Redesigning a nanobody against an ACT domain-containing protein

The target is an ACT domain-containing protein from unclassified Elusimicrobiota.

Target sequence: MATQKKECYRTSIVFSLKDKVGALLSALKSFKKYRINLTRIVSRPDINKEWEYIFFIEIEGKKDSPNVKKALSELKSNTCSIYVLGTYPLKIV

Starting nanobody, numbered sequentially along the chain: QVQLVETGGGLVQPGGSLRLSCTASGFTVSNYFMTWYRQAPGKQRELVAVILDIGNYPNYTDSVRGRFTISRDNTKNMVYLQMNSLKPEDTAVYYCNVLNYNSWGQGTQVTVSS

This is the structural model for those sequences.
Amino acid sequence: MATQKKECYRTSIVFSLKDKVGALLSALKSFKKYRINLTRIVSRPDINKEWEYIFFIEIEGKKDSPNVKKALSELKSNTCSIYVLGTYPLKIV
Amino acid sequence: QVQLVETGGGLVQPGGSLRLSCTASGFTVSNYFMTWYRQAPGKQRELVAVILDIGNYPNYTDSVRGRFTISRDNTKNMVYLQMNSLKPEDTAVYYCNVLNYNSWGQGTQVTVSS
């Protein structure tokens, strides 16, 4: 007998920061504030700028949900640039 | 000096497929987030795909998710975009780039029409 599966959603975001003390923590504070779990974080240097980094993050939740919208709005104010790629389901057992 | 050369565009019918290639020089693609962007006539350039790790973590905008696949070959310093189930709204000039880099190659034209 098949069990009902619950879809979990992820949202992927790319943003840039200056490479300075506390920049990443300050940028990510909103996710703690709105209780949003990060499931992936990766960084790479910005080819243009010696002191900037590009971050990719994957968070739990849909980009259109109220808590995620609030968190992304606050993230945007703490970043040099930001792209919200989109929301997708992650099929779990 | 950074160079990006896009190839593989063309005319294709709706539902068709194309594979774009990007040859990068002046830097190592595995050190950066590599991307594909597109620019339709009269519109701003938009990000469509990014690849973060050696082949493991591609990501896409919602409009192309499930239809496009970004990949890279680090030994050849190349990036690819496999485009399937193409639609007229995918018509654009496609550009490969390092994320946030402000200099662009020539791009490659993709036209989807019957």
């Amino acid at each position: 007998m098949a069990t009902q599966k619950k879809e979990c959603y992820r949202t992927s975001i790319v943003f840039s920061l200056k490479d300075k003390v506390g920049a990443l923590l300050s940028a990510l504070k909103s996710f703690k504030k709105y209780r949003i779990n990060l499931t992936r974080i990766v960084s790479r240097p910005d080819i243009n700028k010696e002191w900037e980094y590009i971050f990719f993050i994957e968070i739990e939740g849909k980009k259109d949900s109220p808590n995620v919208k609030k968190a992304l709005s606050e993230l945007k104010s703490n970043t040099c640039s930001i792209y919200v790629l989109g929301t997708y389901p992650l099929k779990i057992v | 000096q950074v160079q990006l050369v896009e190839t593989g565009g063309g005319l294709v019918q709706p539902g068709g497929s194309l594979r774009l290639s990007c040859t990068a020089s002046g830097f190592t693609v595995s050190n950066y987030f590599m991307t594909w962007y597109r620019q339709a006539p009269g519109k701003q350039r938009e990000l469509v795909a990014v690849i973060l790790d050696i082949g493991n973590y591609p990501n896409y905008t919602d409009s192309v998710r499930g239809r496009f696949t970004i990949s890279r070959d680090n030994t050849k310093n190349m990036v690819y975009l496999q485009m399937n189930s193409l639609k007229p709204e995918d018509t654009a000039v496609y550009y490969c780039n390092v994320l946030n880099y402000n200099s662009w190659g020539q791009g490659t034209q993709v036209t989807v029409s019957s």

The structures and binding effects described here may be plausible, but all are computed and none is measured.

Problem: In the nanobody, Asn31 grazes the target's Arg44 and Tyr32 rests on its Ile47. Asn59 hydrogen-bonds to the target's Ser12 and Tyr88 and lies against Phe56 and Leu85. What comes of Asn31 to Met, Tyr32 to Ile and Asn59 to Pro?

Solution: Predicted affinity decreases, and the starting design stays. The mutant has no reliable modelled position on the target. Proline cannot make asparagine's side-chain hydrogen bonds, but any of the substitutions could be responsible.

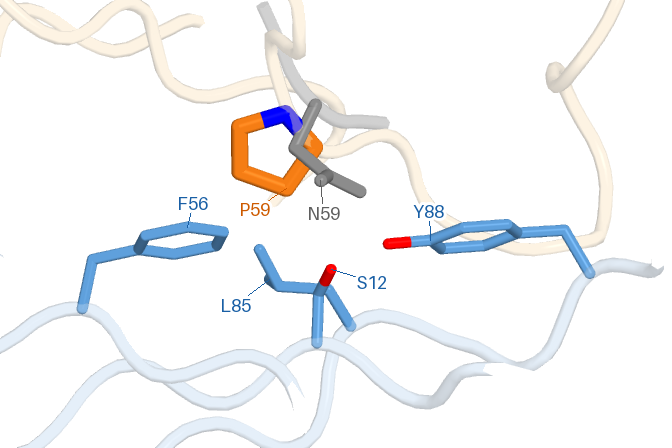
Asn59 to Pro near the target's Ser12, Phe56, Leu85 and Tyr88, with the old side chain gray, the new one orange and target residues blue. Only one of the repeated predictions is pictured each time, with dashes for its possible hydrogen bonds; the text goes by what most predictions agree on, which may be fewer bonds.

Problem: The nanobody's Leu52 touches the target's Phe56, Asp53 forms a salt bridge with its Arg44, and Val98 meets its Ile47. How do Leu52 to Arg, Asp53 to Glu and Val98 to Leu fare?

Solution: Together they are expected to hurt. The model cannot place this mutant with confidence. Burying arginine's charge against an aromatic ring is one possible cost.

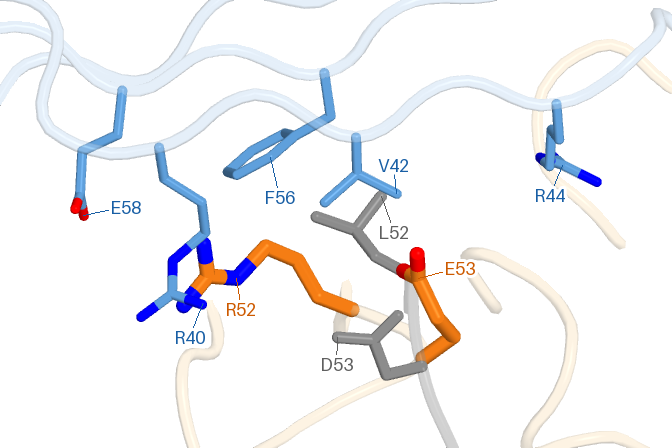
Leu52 to Arg and Asp53 to Glu near the target's Arg40, Val42, Arg44 and Phe56.

Problem: What about Leu52 to Pro with Asn102 to Asp? The leucine lies against the target's Phe56, while the asparagine only brushes its Asn48.

Solution: The mutant is less likely to bind, by the model, and its placement is uncertain. Proline may distort the CDR2 loop, though its effect is not isolated.

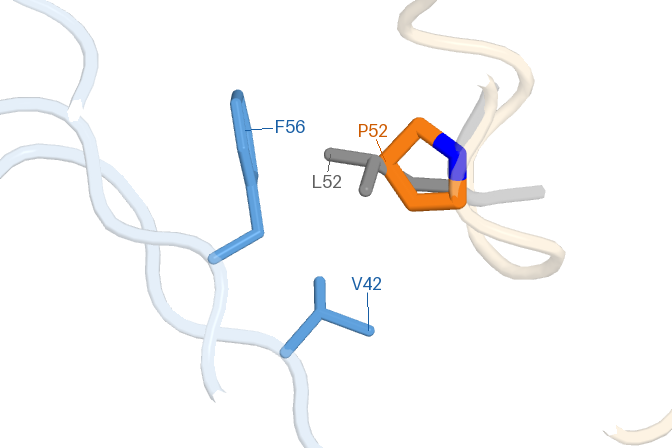
Leu52 to Pro beside the target's Val42 and Phe56.

Problem: The nanobody's Phe33 spreads across the target's Val42, Ser43, Arg44, Ile54, Phe55 and Phe56, while Val50 just reaches Leu85. What do Phe33 to Val and Val50 to Trp do?

Solution: The modelled interaction gets weaker, and no dependable complex emerges. Valine probably covers less of this strand surface than the ring does, and tryptophan may crowd it.

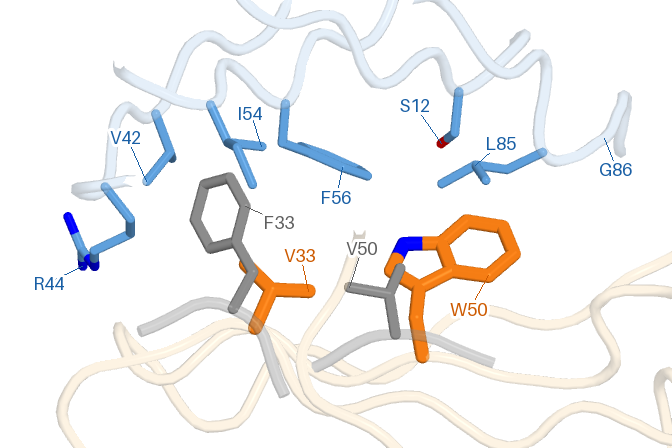
Phe33 to Val and Val50 to Trp near the target's Val42, Arg44, Ile54, Phe56 and Leu85.

Problem: Tyr32 leans on the target's Ile47, and Val50 sits at the edge of its Leu85. What follows from Tyr32 to Ile plus Val50 to Ser?

Solution: Predicted affinity decreases sharply, so the starting design remains the best so far. With no trustworthy structure to inspect, the cause is unclear, although both substitutions reduce the surface available for nonpolar contact.

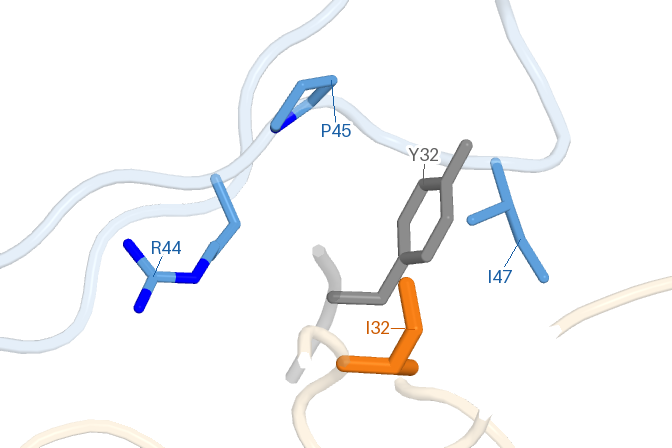
Tyr32 to Ile near the target's Arg44, Pro45 and Ile47.

Problem: The nanobody's Asp53 pairs with the positive charge of the target's Arg44. What does Asp53 to Pro do alone?

Solution: It is expected to enhance affinity, and it is carried forward. Pro53 nestles against the target's Val42 and Arg44. Elsewhere, the nanobody's Thr61 reaches the target's Leu85, its Phe33 leaves Phe55, and its Asn100 trades a backbone hydrogen bond to Asn48 for a bond to Ser16. An exposed salt bridge can be worth little in water, so close packing and a stiffer loop may outweigh it.

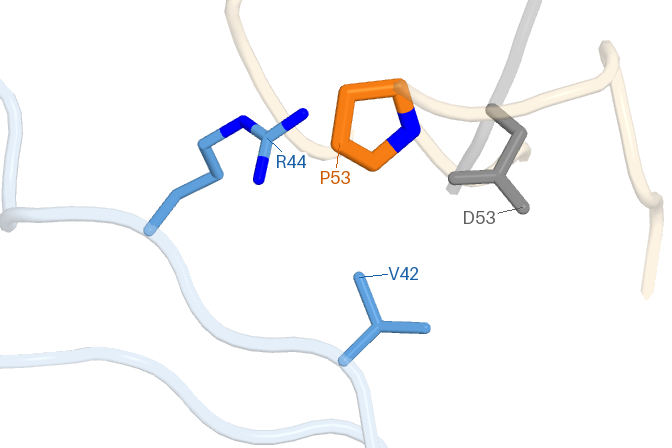
Asp53 to Pro beside the target's Val42 and Arg44.

Problem: Phe33 still covers the target's Val42, Ser43, Arg44, Ile54 and Phe56, and Val98 touches its Ile47. What happens with Phe33 to Trp and Val98 to Gly?

Solution: The pair is expected to hurt badly. The model finds no convincing arrangement. Tryptophan may be too large for the site, or glycine may loosen CDR3 while giving up the Ile47 contact.

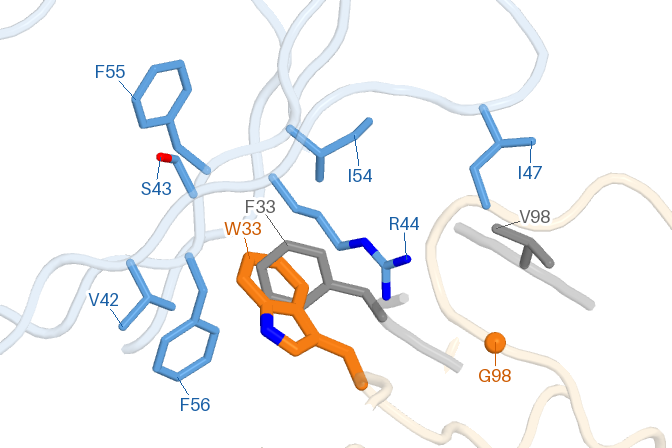
Phe33 to Trp and Val98 to Gly near the target's Val42, Arg44, Ile47, Ile54 and Phe56.

Problem: With Pro53 resting on the target's Val42 and Arg44, what is the effect of Pro53 to Glu?

Solution: Predicted affinity decreases, and proline stays. Glu53 only skims Arg44, forming no salt bridge. The nanobody's Phe33 regains the target's Phe55, but the nanobody's Ile54 loses its packing against Arg44. A compact shape seems to matter more here than an opposite charge.

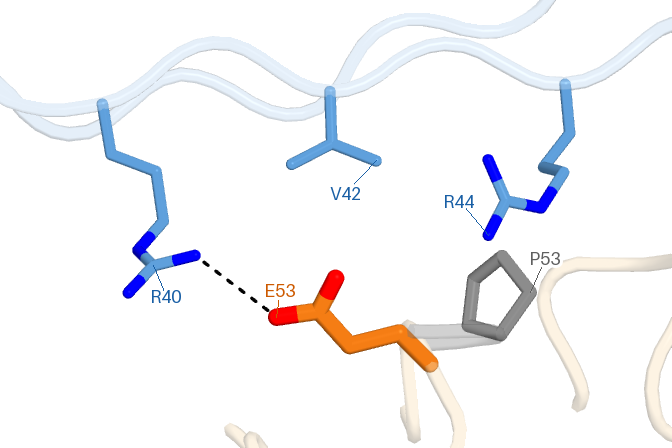
Pro53 to Glu near the target's Arg40, Val42 and Arg44.

Problem: The nanobody's Gly55 has no lasting contact with the target, while Tyr101 lies against the target's Ile47 and Asn48. How does Gly55 to Asp with Tyr101 to Asn turn out?

Solution: The modelled interaction gets stronger, making this the best design so far. Asn101 keeps the Ile47 contact and hydrogen-bonds to Asn48. Asp55 only brushes the target's Arg40, though their opposite charges may attract. Either substitution could account for the gain.

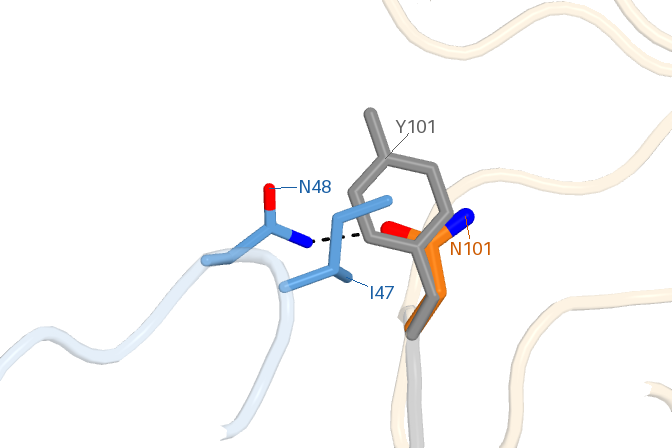
Tyr101 to Asn beside the target's Ile47 and Asn48.

Problem: The nanobody's Tyr57 sits against the target's Arg40 and Phe56 and hydrogen-bonds to its Glu58. What does Tyr57 to Glu bring?

Solution: It is expected to reduce affinity. Glu57 hardly reaches Arg40 and loses the other contacts, although the nanobody's Tyr37 gains a hydrogen bond to the target's Tyr83. Tyrosine probably suits this mixed patch because it offers both a flat ring and a hydroxyl.

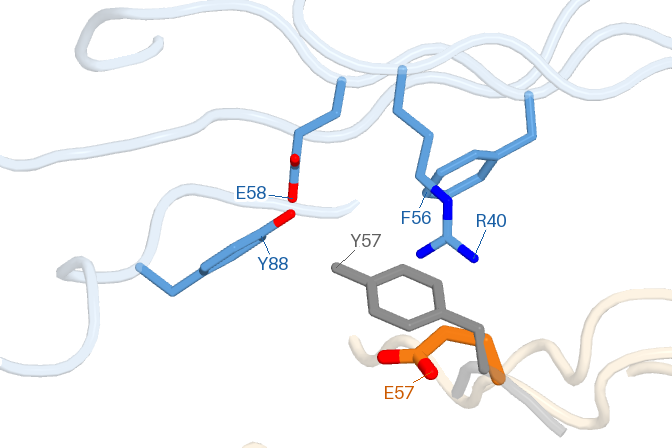
Tyr57 to Glu near the target's Arg40, Phe56 and Glu58.

Problem: The nanobody's Ile54 grazes the target's Arg44, Asp55 grazes Arg40, and Tyr57 engages Arg40, Phe56 and Glu58. What if we make Ile54 to Trp, Asp55 to Gln and Tyr57 to Lys?

Solution: By the model, this mutant is less likely to bind. Trp54 and Gln55 make only glancing contacts, while Lys57 loses the tyrosine's interactions and brings a positive charge close to Arg40. Repulsion may contribute.

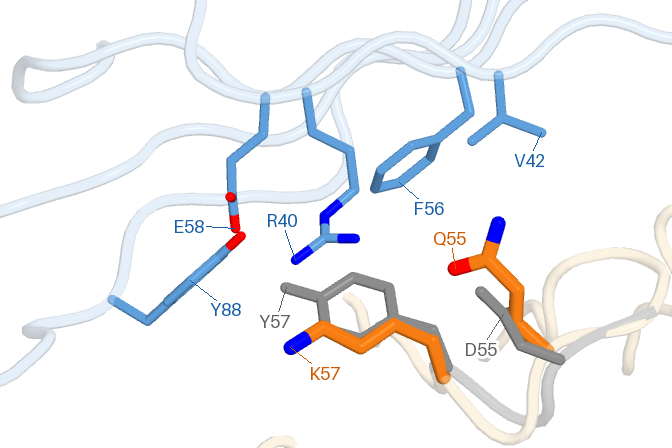
Tyr57 to Lys and Asp55 to Gln near the target's Arg40, Val42, Phe56 and Glu58.

Problem: Leu52 now touches the target's Val42 and Phe56. Val98 and Asn101 both meet its Ile47, and Asn101 bonds to Asn48. What results from Leu52 to Arg, Val98 to Thr and Asn101 to Gln?

Solution: The modelled interaction gets much weaker, with no settled placement. Arg52 again appears in a losing mutant, which suggests a poor match to its nonpolar neighbours, but it is never tested alone.

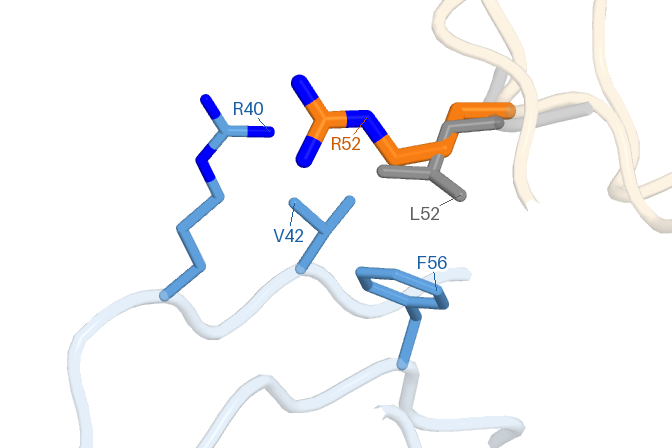
Leu52 to Arg near the target's Arg40, Val42 and Phe56.

Problem: Pro53 remains against the target's Val42 and Arg44. How does Pro53 to Arg compare?

Solution: Predicted affinity decreases steeply. Arg53 makes only slight contact with Arg44. The nanobody's Leu99 also leaves the target's Tyr83, although its Asp62 gains a backbone hydrogen bond with Leu85. Like glutamate, arginine gives up proline's fit, and a charge matching Arg44's may explain the larger loss.

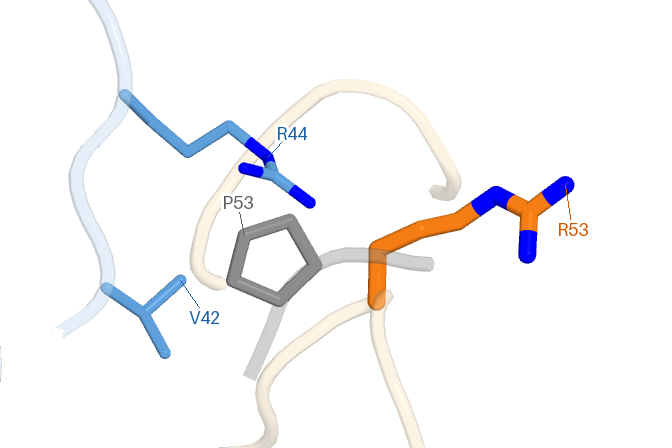
Pro53 to Arg beside the target's Val42 and Arg44.

Problem: The nanobody's Asn31 and Asn102 lightly touch the target's Arg44 and Asn48, respectively, while Leu99 contacts its Val14, Ile54 and Tyr83. What do Asn31 to Asp, Leu99 to Tyr and Asn102 to Asp do?

Solution: They are expected to help, and all are kept. Tyr99 retains leucine's contacts, adds the target's Phe15, and hydrogen-bonds to Ser81 and the backbone of Ile82. Asp102 forms a salt bridge with the target's Lys49, while Asp31 stays peripheral. The nanobody's Val50 also settles against the target's Phe56 and Leu85, and its Asn100 bonds to Asp46.

Tyr99 and Asp102 look like the main contributors, but neither is isolated. Asp102 also appeared in the losing mutant with Pro52, so it does not guarantee a gain.

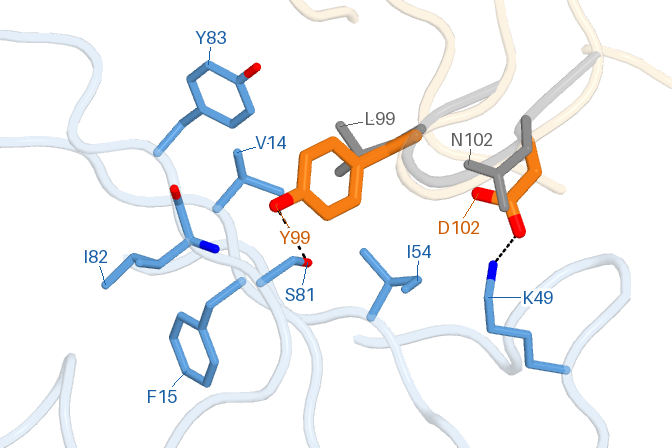
Leu99 to Tyr and Asn102 to Asp near the target's Val14, Phe15, Lys49, Ser81, Ile82 and Tyr83.

Problem: Leu52 lies against the target's Val42 and Phe56. What is the effect of Leu52 to Phe?

Solution: It is expected to reduce affinity greatly. Phe52 keeps those contacts and adds the target's Arg40, but the nanobody's Val50 loses Phe56 and Leu85, and its Tyr57 loses Phe56. The larger ring appears to push its neighbours off the target.

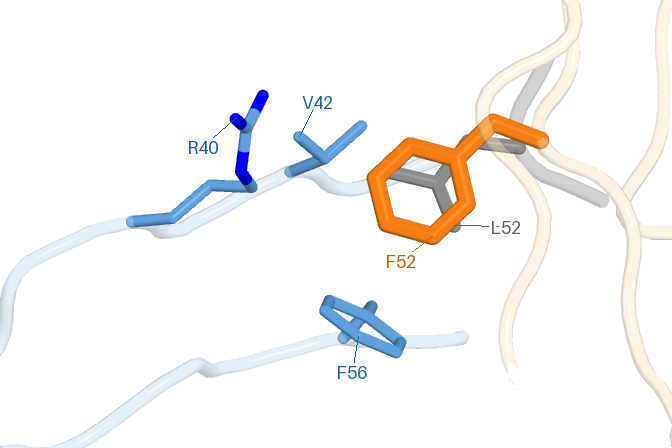
Leu52 to Phe near the target's Arg40, Val42 and Phe56.

Problem: The nanobody's Phe33 spans the target's Val42, Ser43, Arg44, Ile54 and Phe56. How does Phe33 to His fare?

Solution: The modelled interaction gets weaker. His33 holds Val42, Arg44 and Ile54 but loses Ser43 and Phe56. A smaller, more polar ring probably covers this largely hydrophobic patch less well.

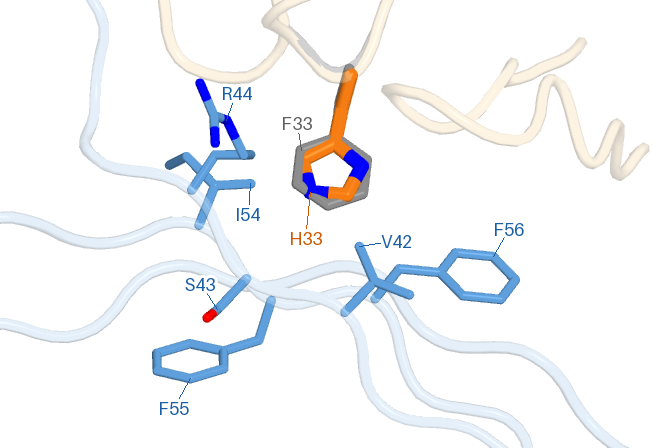
Phe33 to His near the target's Val42, Ser43, Arg44, Ile54 and Phe56.

Problem: Tyr57 engages the target's Arg40, Phe56 and Glu58, and Asp102 pairs with its Lys49. What happens with Tyr57 to Lys and Asp102 to Trp?

Solution: The mutant is far less likely to bind, by the model. Lys57 presses against the like-charged Arg40, and Trp102 touches Lys49 but cannot form a salt bridge. The nanobody's Tyr99 and Asn100 also lose hydrogen bonds to the target's Ile82 and Lys49, respectively. Both substitutions plausibly contribute.

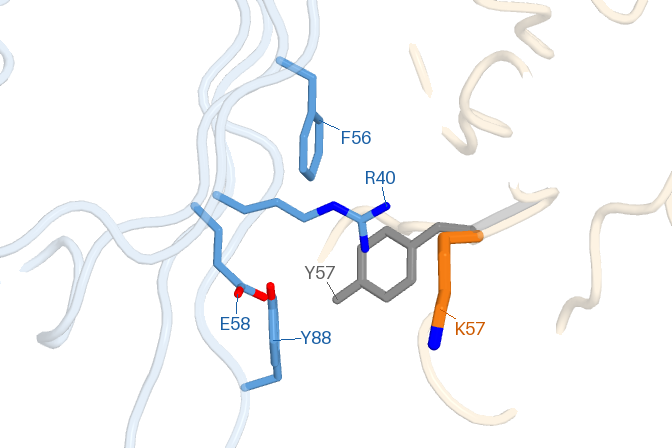
Tyr57 to Lys near the target's Arg40, Phe56 and Glu58.

The best design overall carries Asn31 to Asp, Asp53 to Pro, Gly55 to Asp, Leu99 to Tyr, Tyr101 to Asn and Asn102 to Asp. Its predicted affinity is far higher than the starting design's, and its interface is modelled with confidence.

Final sequence: QVQLVETGGGLVQPGGSLRLSCTASGFTVSDYFMTWYRQAPGKQRELVAVILPIDNYPNYTDSVRGRFTISRDNTKNMVYLQMNSLKPEDTAVYYCNVYNNDSWGQGTQVTVSS

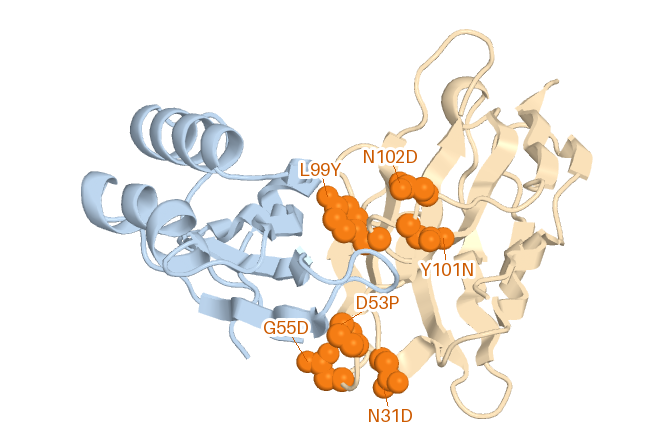
The final complex, with the target pale blue, the nanobody pale orange and side chains that differ from the start as orange spheres.

The predictions favor a closely fitted, nonpolar cover over the target's Val42, Ile54 and Phe56. On the nanobody, that means phenylalanine at 33, leucine at 52 and proline at 53, with tyrosine at 57 reaching the target's Arg40 and Glu58. Single substitutions support each of these choices.

With less direct evidence, they favor tyrosine at nanobody position 99 to combine packing with hydrogen bonds near the target's Ser81, asparagine at 101 for its Asn48, and aspartate at 102 for its Lys49. The best design also keeps Tyr32 and Val98 against the target's Ile47, Val50 against Leu85, Asn59 bonded to Ser12 and Tyr88, Asp62 paired with Lys63, and Asn100 bonded to Asp46, Glu52 and Ser81.

The predictions disfavor extra bulk at nanobody position 52, a smaller or more polar residue at 33, and positive charges facing the target's Arg40 or Arg44. Even a negative charge beside those arginines is expected to be a poor trade for a side chain that already fits.